The target is the transcriptional regulatory protein TctD.

Target sequence: MKLLLIEDNDTLAHWLARMLRDDNFTVDAARDGDAADRLLQTETYDVVLLDLMLPKLGGKHVLRRLRERRNNVPVIILTASGSVDEKVDCLGAGADDYLVKPFEVRELIARVKALARRHSPEQSADLVCADLSYQTGTRQFTIAGAPLALPSREHAVLEILMRKQGKTVAKSALVDGVFGLDDEPSADAIEIYIHRLRKKLETSRAAIMTLRGLGYLLRERDA

Starting binder sequence: MPRVERDYEAEVVFRDSAGRYIRADFIIKPNGRGSYPLPDGGTVELMALSDDTYLLMMYDARGRRTAAWVLPASPDPPDPRQPATLRRRR

Predicted complex (target, then binder):
Amino acid sequence: MKLLLIEDNDTLAHWLARMLRDDNFTVDAARDGDAADRLLQTETYDVVLLDLMLPKLGGKHVLRRLRERRNNVPVIILTASGSVDEKVDCLGAGADDYLVKPFEVRELIARVKALARRHSPEQSADLVCADLSYQTGTRQFTIAGAPLALPSREHAVLEILMRKQGKTVAKSALVDGVFGLDDEPSADAIEIYIHRLRKKLETSRAAIMTLRGLGYLLRERDA
Amino acid sequence: MPRVERDYEAEVVFRDSAGRYIRADFIIKPNGRGSYPLPDGGTVELMALSDDTYLLMMYDARGRRTAAWVLPASPDPPDPRQPATLRRRR
């Protein structure tokens, strides 16, 4: 799941992005409205976190342009102002939620998960491949009911493979889904993550297959 | 400029893991960081993000993060009715 965080304070953006990544999100950051508007035209995101107080192109203008392009990506506004008039203006401009400082980061994360689930109902269904399960609401994997804890990169790879189970996923598609703009994308790192996932799936009836020259495929093992 | 030349105080009111309001005076170092030990062996860490915004992080006795808050600075005294509030002192 890929997020865009639009926040001009570099330190706040760094810490929020870190805490979101600890919850297994891929996070891109934009420091001003012009950069944000450009990313929203060229990249696909599951949820947008938008601070209204941006330099250059203001946050309300970013949201307006986004909706004028008929992009319905969920948007959560982050702000210091809790005025009713500002809330009404932002919701009327097409924001999906509004969160005022002070806020707890767990509340932000819960709202992100809820919006992503509501705006992608087909992607909200729990996923099952043999005894491997993924609860999309909690973003938790299990093997035969037992929790499977994964580092963020491995979690992102396995989520993509679960959503595409039975279909070949190109290595380039995994690179695009796992690495954000500030990362060094690495096809070689994907191979490492696949190797680690195979080891962790040894007890599962689900297996990751390599299709040389084509990519990777998650399916039930041949019995 | 968010950096300061010397230590300063911040008064913070926040809710601990048991739901009790805690009033804490933090000494904030020039790097923008402060720490406050909790009676249960946990800690609260405060980090200045800018002149008017702070990050508050709570840790249990095992060092696990149990809460994180993004707080505005306020000139008013901290209000225990709010979930977390911060006032910078000189």
């Amino acid at each position: 799941m890929k997020l865009l965080l639009i926040e001009d304070n570099d330190t706040l953006a760094h810490w929020l992005a870190r805490m979101l990544r600890d919850d297994n999100f891929t996070v891109d950051a934009a420091r001003d409205g012009d950069a944000a508007d450009r990313l929203l035209q060229t990249e696909t995101y599951d949820v947008v976190l938008l601070d209204l107080m941006l330099p250059k192109l203001g946050g309300k203008h970013v949201l307006r342009r986004l909706r004028e392009r008929r992009n319905n990506v969920p948007v959560i506004i982050l702000t210091a102002s809790g005025s009713v008039d500002e809330k009404v203006d932002c919701l009327g401009a097409g924001a999906d939620d509004y969160l005022v400082k002070p806020f707890e980061v767990r509340e932000l994360i819960a709202r992100v998960k809820a919006l992503a689930r509501r705006h992608s109902p087909e992607q909200s269904a729990d996923l099952v491949c043999a005894d491997l399960s993924y609860q999309t609401g909690t973003r938790q994997f299990t093997i035969a009911g037992a929790p499977l804890a994964l580092p963020s990169r491995e979690h992102a790879v396995l989520e993509i493979l679960m959503r595409k189970q039975g279909k070949t996923v190109a290595k380039s598609a995994l690179v695009d889904g796992v690495f954000g703009l500030d990362d060094e994308p690495s096809a070689d790192a994907i191979e490492i993550y696949i190797h680690r996932l195979r080891k962790k799936l040894e007890t599962s009836r689900a297996a990751i297959m390599t299709l040389r020259g084509l990519g990777y495929l998650l399916r039930e093992r041949d019995a | 400029m968010p950096r300061v030349e010397r230590d300063y105080e911040a008064e913070v009111v926040f809710r601990d893991s048991a739901g009790r309001y805690i009033r804490a005076d933090f000494i904030i170092k020039p790097n923008g960081r402060g720490s406050y030990p909790l009676p249960d062996g946990g800690t609260v860490e405060l980090m200045a993000l800018s002149d008017d915004t702070y990050l508050l992080m709570m840790y249990d006795a095992r060092g696990r993060r149990t809460a994180a808050w993004v707080l505005p600075a306020s000139p008013d005294p901290p209000d225990p009715r709010q979930p977390a509030t911060l006032r910078r002192r000189r």

All structures and binding outcomes described here are computed, and none has been measured in an experiment.

The first trial puts tyrosine in place of the binder's Leu55 and phenylalanine in place of Trp69, and predicted affinity is far lower. In the starting design, Leu55 lies against the target's helical Trp15 and Met19, and Trp69 against its loop residues Phe103 and Glu104. The variant cannot be placed reliably on the target, so the cause is unclear. The starting design remains the parent sequence, the best so far, on which the next trial builds.

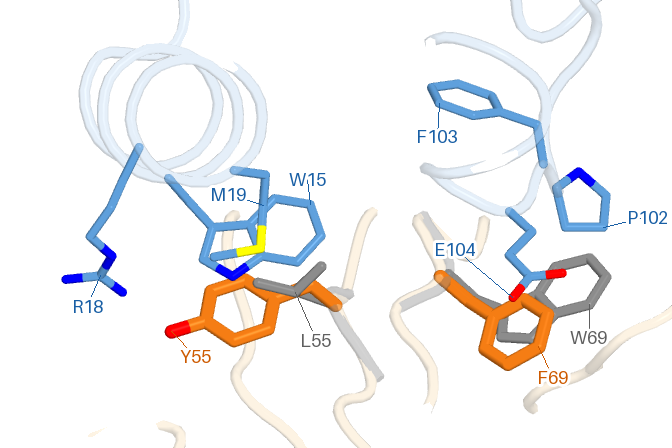
Tyrosine in place of Leu55 and phenylalanine in place of Trp69, old side chains gray and new orange, with target Trp15, Met19, Phe103 and Glu104 in blue. Here and below, any dashes link polar atoms that lie close in one sampled model; the discussion ignores those that don't recur across predictions.

Leucine in place of Arg65 is predicted to be neutral and is not kept. This binder loop position still touches target Met19 but loses its salt bridge to Asp22. Binder Leu55 also leaves Met19, while Ala68 gains a backbone hydrogen bond to target Glu104. The salt bridge may be dispensable, or its loss may be offset.

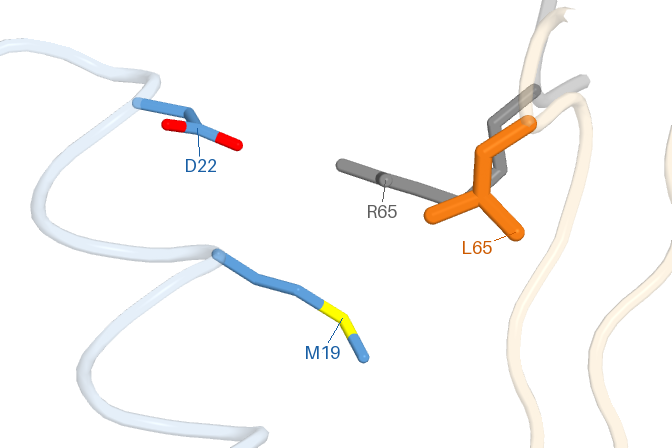
Leucine in place of Arg65, with target Met19 and Asp22.

With alanine in place of Pro72, computed binding goes up. This residue in binder strand 6 keeps target Lys101 and lets go of Pro102, while binder Val70 loses target Leu12. Binder Thr53 now rests against Lys101 and hydrogen-bonds to it, suggesting that removing the rigid proline lets the strands settle around the lysine. Ala72 joins the parent sequence.

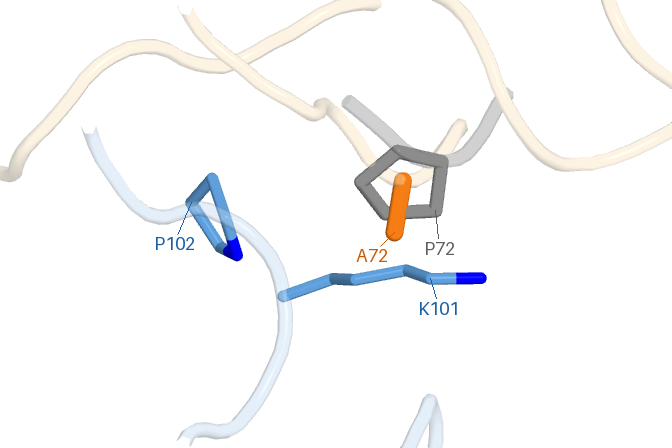
Alanine in place of Pro72, with target Lys101 and Pro102.

Tyrosine in place of Leu55 with leucine in place of Ala68 is expected to hurt badly. In the parent sequence, Leu55 on strand 5 meets target Trp15, while Ala68 on strand 6 sits against target Met19 and Val105, pairing with the latter's backbone. No dependable bound structure emerges, perhaps because the larger side chains crowd this junction, and both changes are dropped.

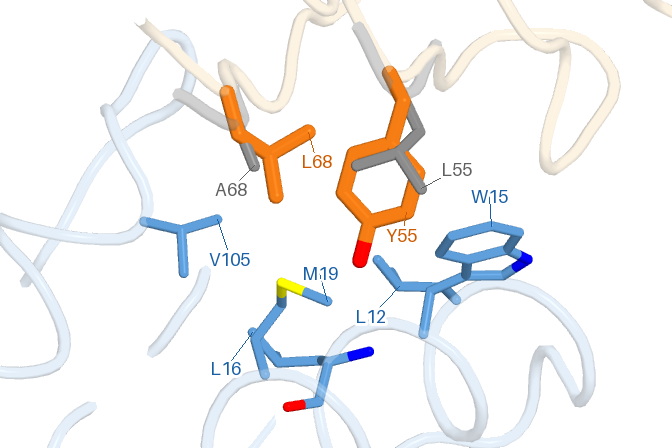
Tyrosine in place of Leu55 and leucine in place of Ala68, with target Trp15, Met19 and Val105.

Arginine in place of Ala67 with tryptophan in place of Leu71 is computed to be unfavorable, so the parent sequence stands. Both strand 6 residues originally only graze the target. Trp71 reaches target Pro102, and Arg67 forms a salt bridge with target Glu104 but also approaches the positive Arg106. Binder Val70 regains target Leu12, yet charge repulsion and the loss of Thr53's hold on target Lys101 may outweigh these gains.

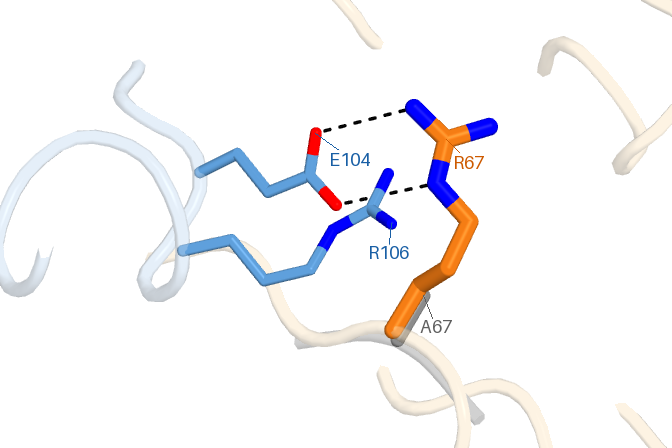
Arginine in place of Ala67, with target Glu104 and Arg106.

When arginine in place of Ala67 comes with tryptophan in place of Val70, computed binding goes down sharply. Val70 normally nestles against target Lys101 and Phe103 and pairs with the Phe103 backbone. A bulky indole might disturb that arrangement, but the modelled complex is too uncertain to tell. Neither change is kept.

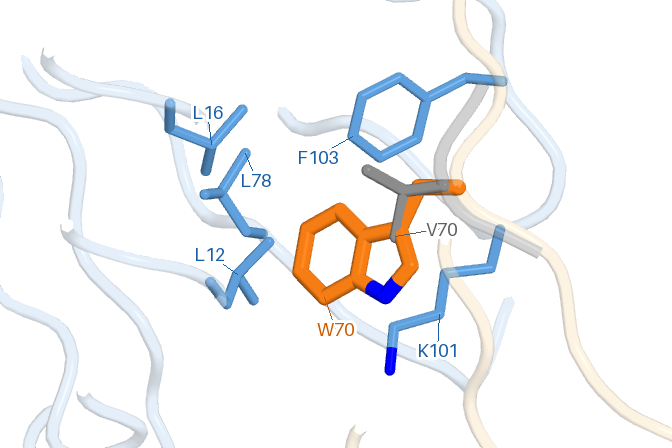
Tryptophan in place of Val70, with target Leu12, Leu16, Leu78, Lys101 and Phe103.

Tyrosine in place of Ala68 and histidine in place of Trp69 are together predicted to be strongly deleterious, and are discarded. The original residues run along target Phe103, Glu104 and Val105, whereas the variant has no trustworthy placement. Crowding at position 68 and lost nonpolar surface at 69 are both plausible causes.

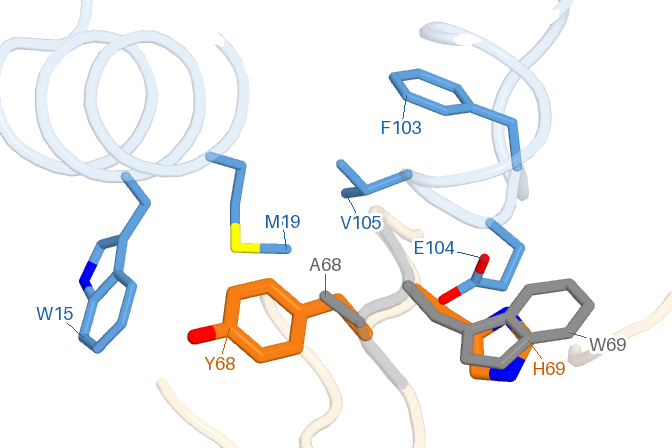
Tyrosine in place of Ala68 and histidine in place of Trp69, with target Met19, Phe103, Glu104 and Val105.

Predicted affinity is higher with methionine in place of Leu49 and valine in place of Leu55. From its loop, the flexible Met49 keeps the backbone hydrogen bond to target Asn9 and the contacts with Thr11 and Leu12, and also reaches Trp15. The smaller Val55 stays on that tryptophan, which binder Ala68 and Val70 now touch too, and binder Met1 gains a backbone hydrogen bond to target Thr11. Closer enclosure of Trp15 seems to outweigh the packing lost between Ala68 and target Met19 and between Thr53 and target Lys101. Both changes enter the parent sequence.

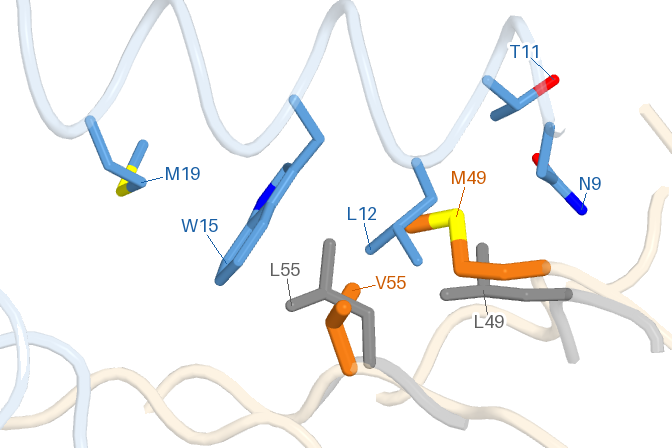
Methionine in place of Leu49 and valine in place of Leu55, with target Asn9, Thr11, Leu12 and Trp15.

Glutamine in place of Ala68 with leucine in place of Val70 is computed to be highly unfavorable and is set aside. Both positions retain their contacts and backbone pairing, with Gln68 adding target Met19 and Leu70 adding target Leu12. The contacts alone do not explain the drop, though a polar amide may be costly in these nonpolar surroundings.

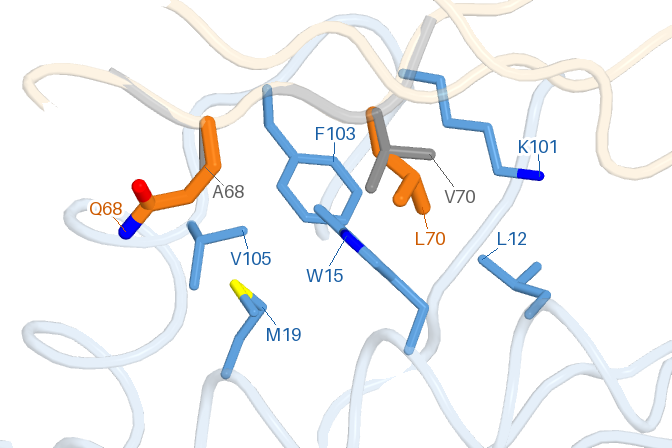
Glutamine in place of Ala68 and leucine in place of Val70, with target Leu12, Trp15, Met19, Phe103 and Val105.

A trial of glutamate in place of Ala68 and threonine in place of Ala72 gives much lower predicted affinity, leaving the parent sequence unchanged. Existing contacts persist, while Glu68 adds target Met19 and Thr72 adds target Ala80. Burying a carboxylate among the target's Trp15, Met19 and Val105 is a likely penalty, although threonine's share cannot be separated.

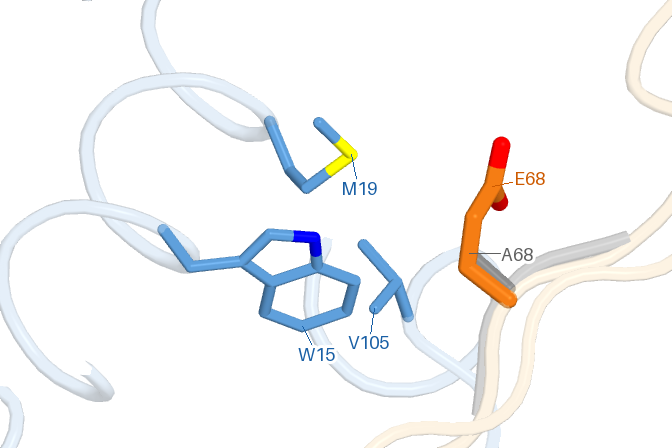
Glutamate in place of Ala68, with target Trp15, Met19 and Val105.

Proline in place of Met1 with serine in place of Thr85 is predicted to be beneficial, and both are carried forward. Pro1 gives up the backbone hydrogen bond to target Thr11 and merely brushes it. Position 85, on strand 7, has no consistent contact with the target before or after, so the interface offers no clear reason for the gain.

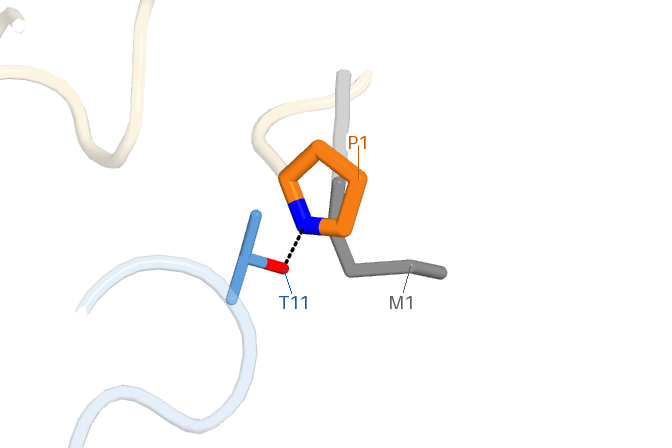
Proline in place of Met1, with target Thr11.

Computed binding goes down steeply with leucine in place of Val55 and phenylalanine in place of Trp69, and neither is adopted. Phe69 keeps target Glu104 but loses Pro102 and Phe103. Binder Leu55 and Ala68 pick up target Met19, while target Trp15 gains binder Met47 and loses Met49, Ala68 and Val70. Either disturbance could contribute.

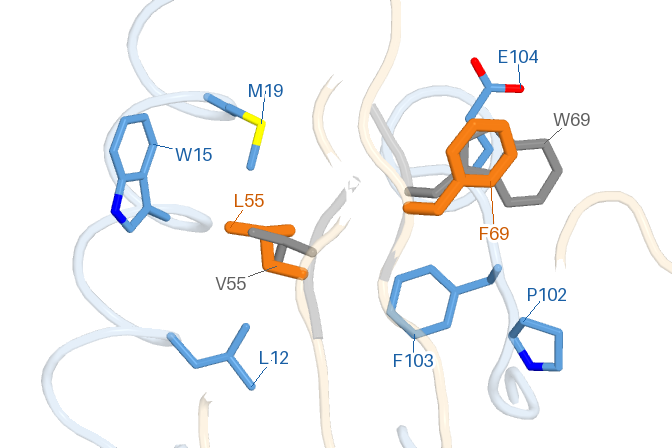
Leucine in place of Val55 and phenylalanine in place of Trp69, with target Trp15, Met19, Pro102, Phe103 and Glu104.

On its own, leucine in place of Val55 is expected to hurt greatly, so valine stays. Again Leu55 and Ala68 reach target Met19 and Met47 meets target Trp15, while Ala68 and Val70 lose that tryptophan. The longer side chain appears to hold strand 6 away from Trp15. This suggests that valine contributed to the earlier gain alongside Met49, and leaves the separate effect of Phe69 unknown.

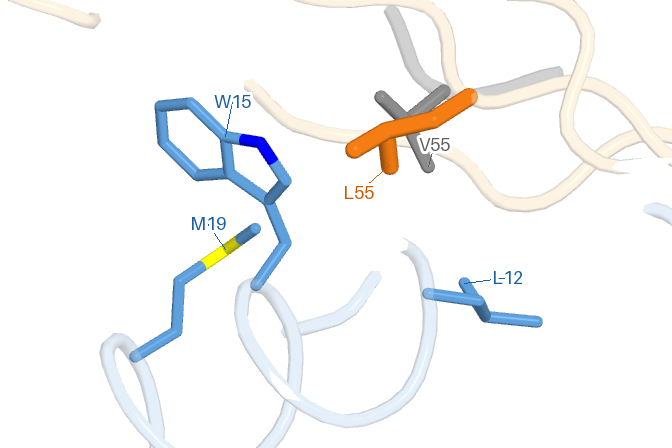
Leucine in place of Val55, with target Leu12, Trp15 and Met19.

Tryptophan in place of Val70 with methionine in place of Ala84 is predicted to be deleterious and is not retained. Trp70 keeps its backbone pairing and extends to target Leu12, Leu16 and Leu78, but leaves Trp15. On strand 7, Met84 presses against target Pro102, which alanine only skimmed. The added nonpolar contact apparently fails to repay the loss at Trp15 and that of binder Thr53's hydrogen bond to target Lys101.

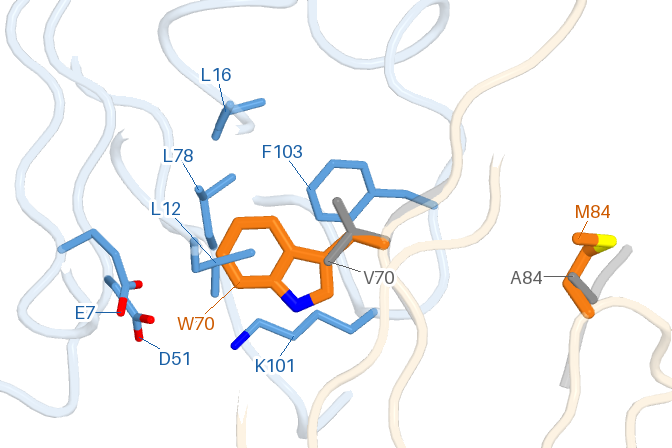
Tryptophan in place of Val70 and methionine in place of Ala84, with target Leu12, Leu16, Leu78, Lys101 and Phe103.

With glutamate in place of Pro1 and glutamine in place of Leu71, predicted affinity is far lower, and the parent sequence holds. Glu1 loses proline's faint contact with target Thr11, while Gln71 settles against target Pro102, which leucine hardly reached. These small shifts do not account for so large an effect.

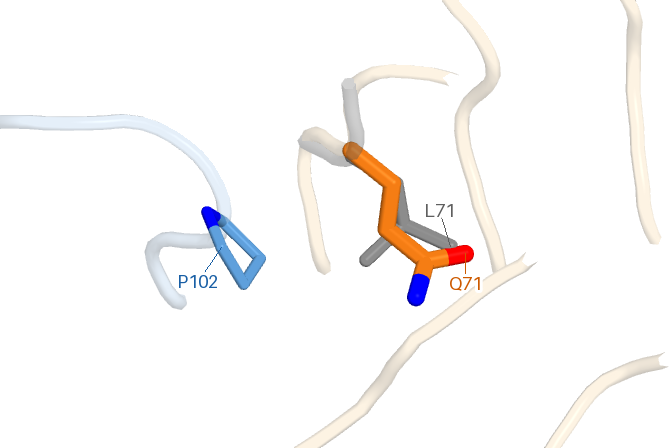
Glutamine in place of Leu71, with target Pro102.

The best design overall carries Pro1, Met49, Val55, Ala72 and Ser85. Its predicted affinity is far higher than that of the starting design, and its interface is modelled with confidence.

Final binder sequence: PPRVERDYEAEVVFRDSAGRYIRADFIIKPNGRGSYPLPDGGTVELMAMSDDTYVLMMYDARGRRTAAWVLAASPDPPDPRQPASLRRRR

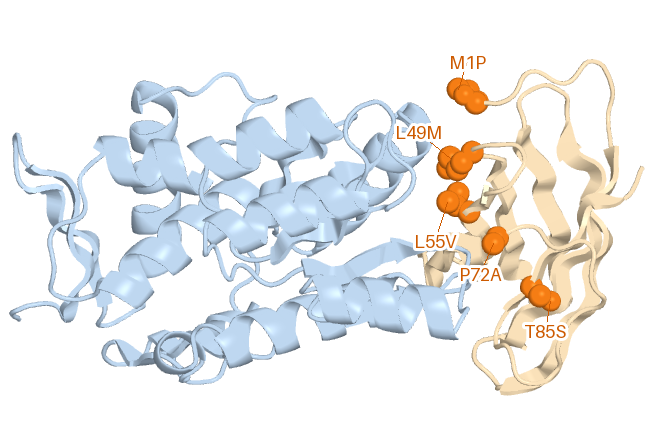
The final complex, with the target pale blue, the binder pale orange and the side chains that differ from the start as orange spheres.

The predictions favor a binder that pairs a strand with the target's backbone at Phe103 and Val105 and surrounds target Trp15 with compact nonpolar side chains. Binder Ala68 and Val70 do both jobs, with Met49, Met57 and Val55 completing the enclosure. Valine over leucine at 55 is supported by a single change, as is alanine over proline at 72, which comes with the hydrogen bond from Thr53 to target Lys101. A broad aromatic at binder position 69 covers target Pro102 through Glu104, while position 65, beside target Met19, accepts arginine or leucine.

The predictions disfavor side chains larger than valine at binder position 55. They also weigh against bulky or polar residues at 68, larger ones at 70, smaller rings at 69, arginine at 67 and replacing Leu71, although these were tried only in pairs. Added contacts often accompany lower computed binding on this target, so a close fit around Trp15 appears to matter more than extra reach.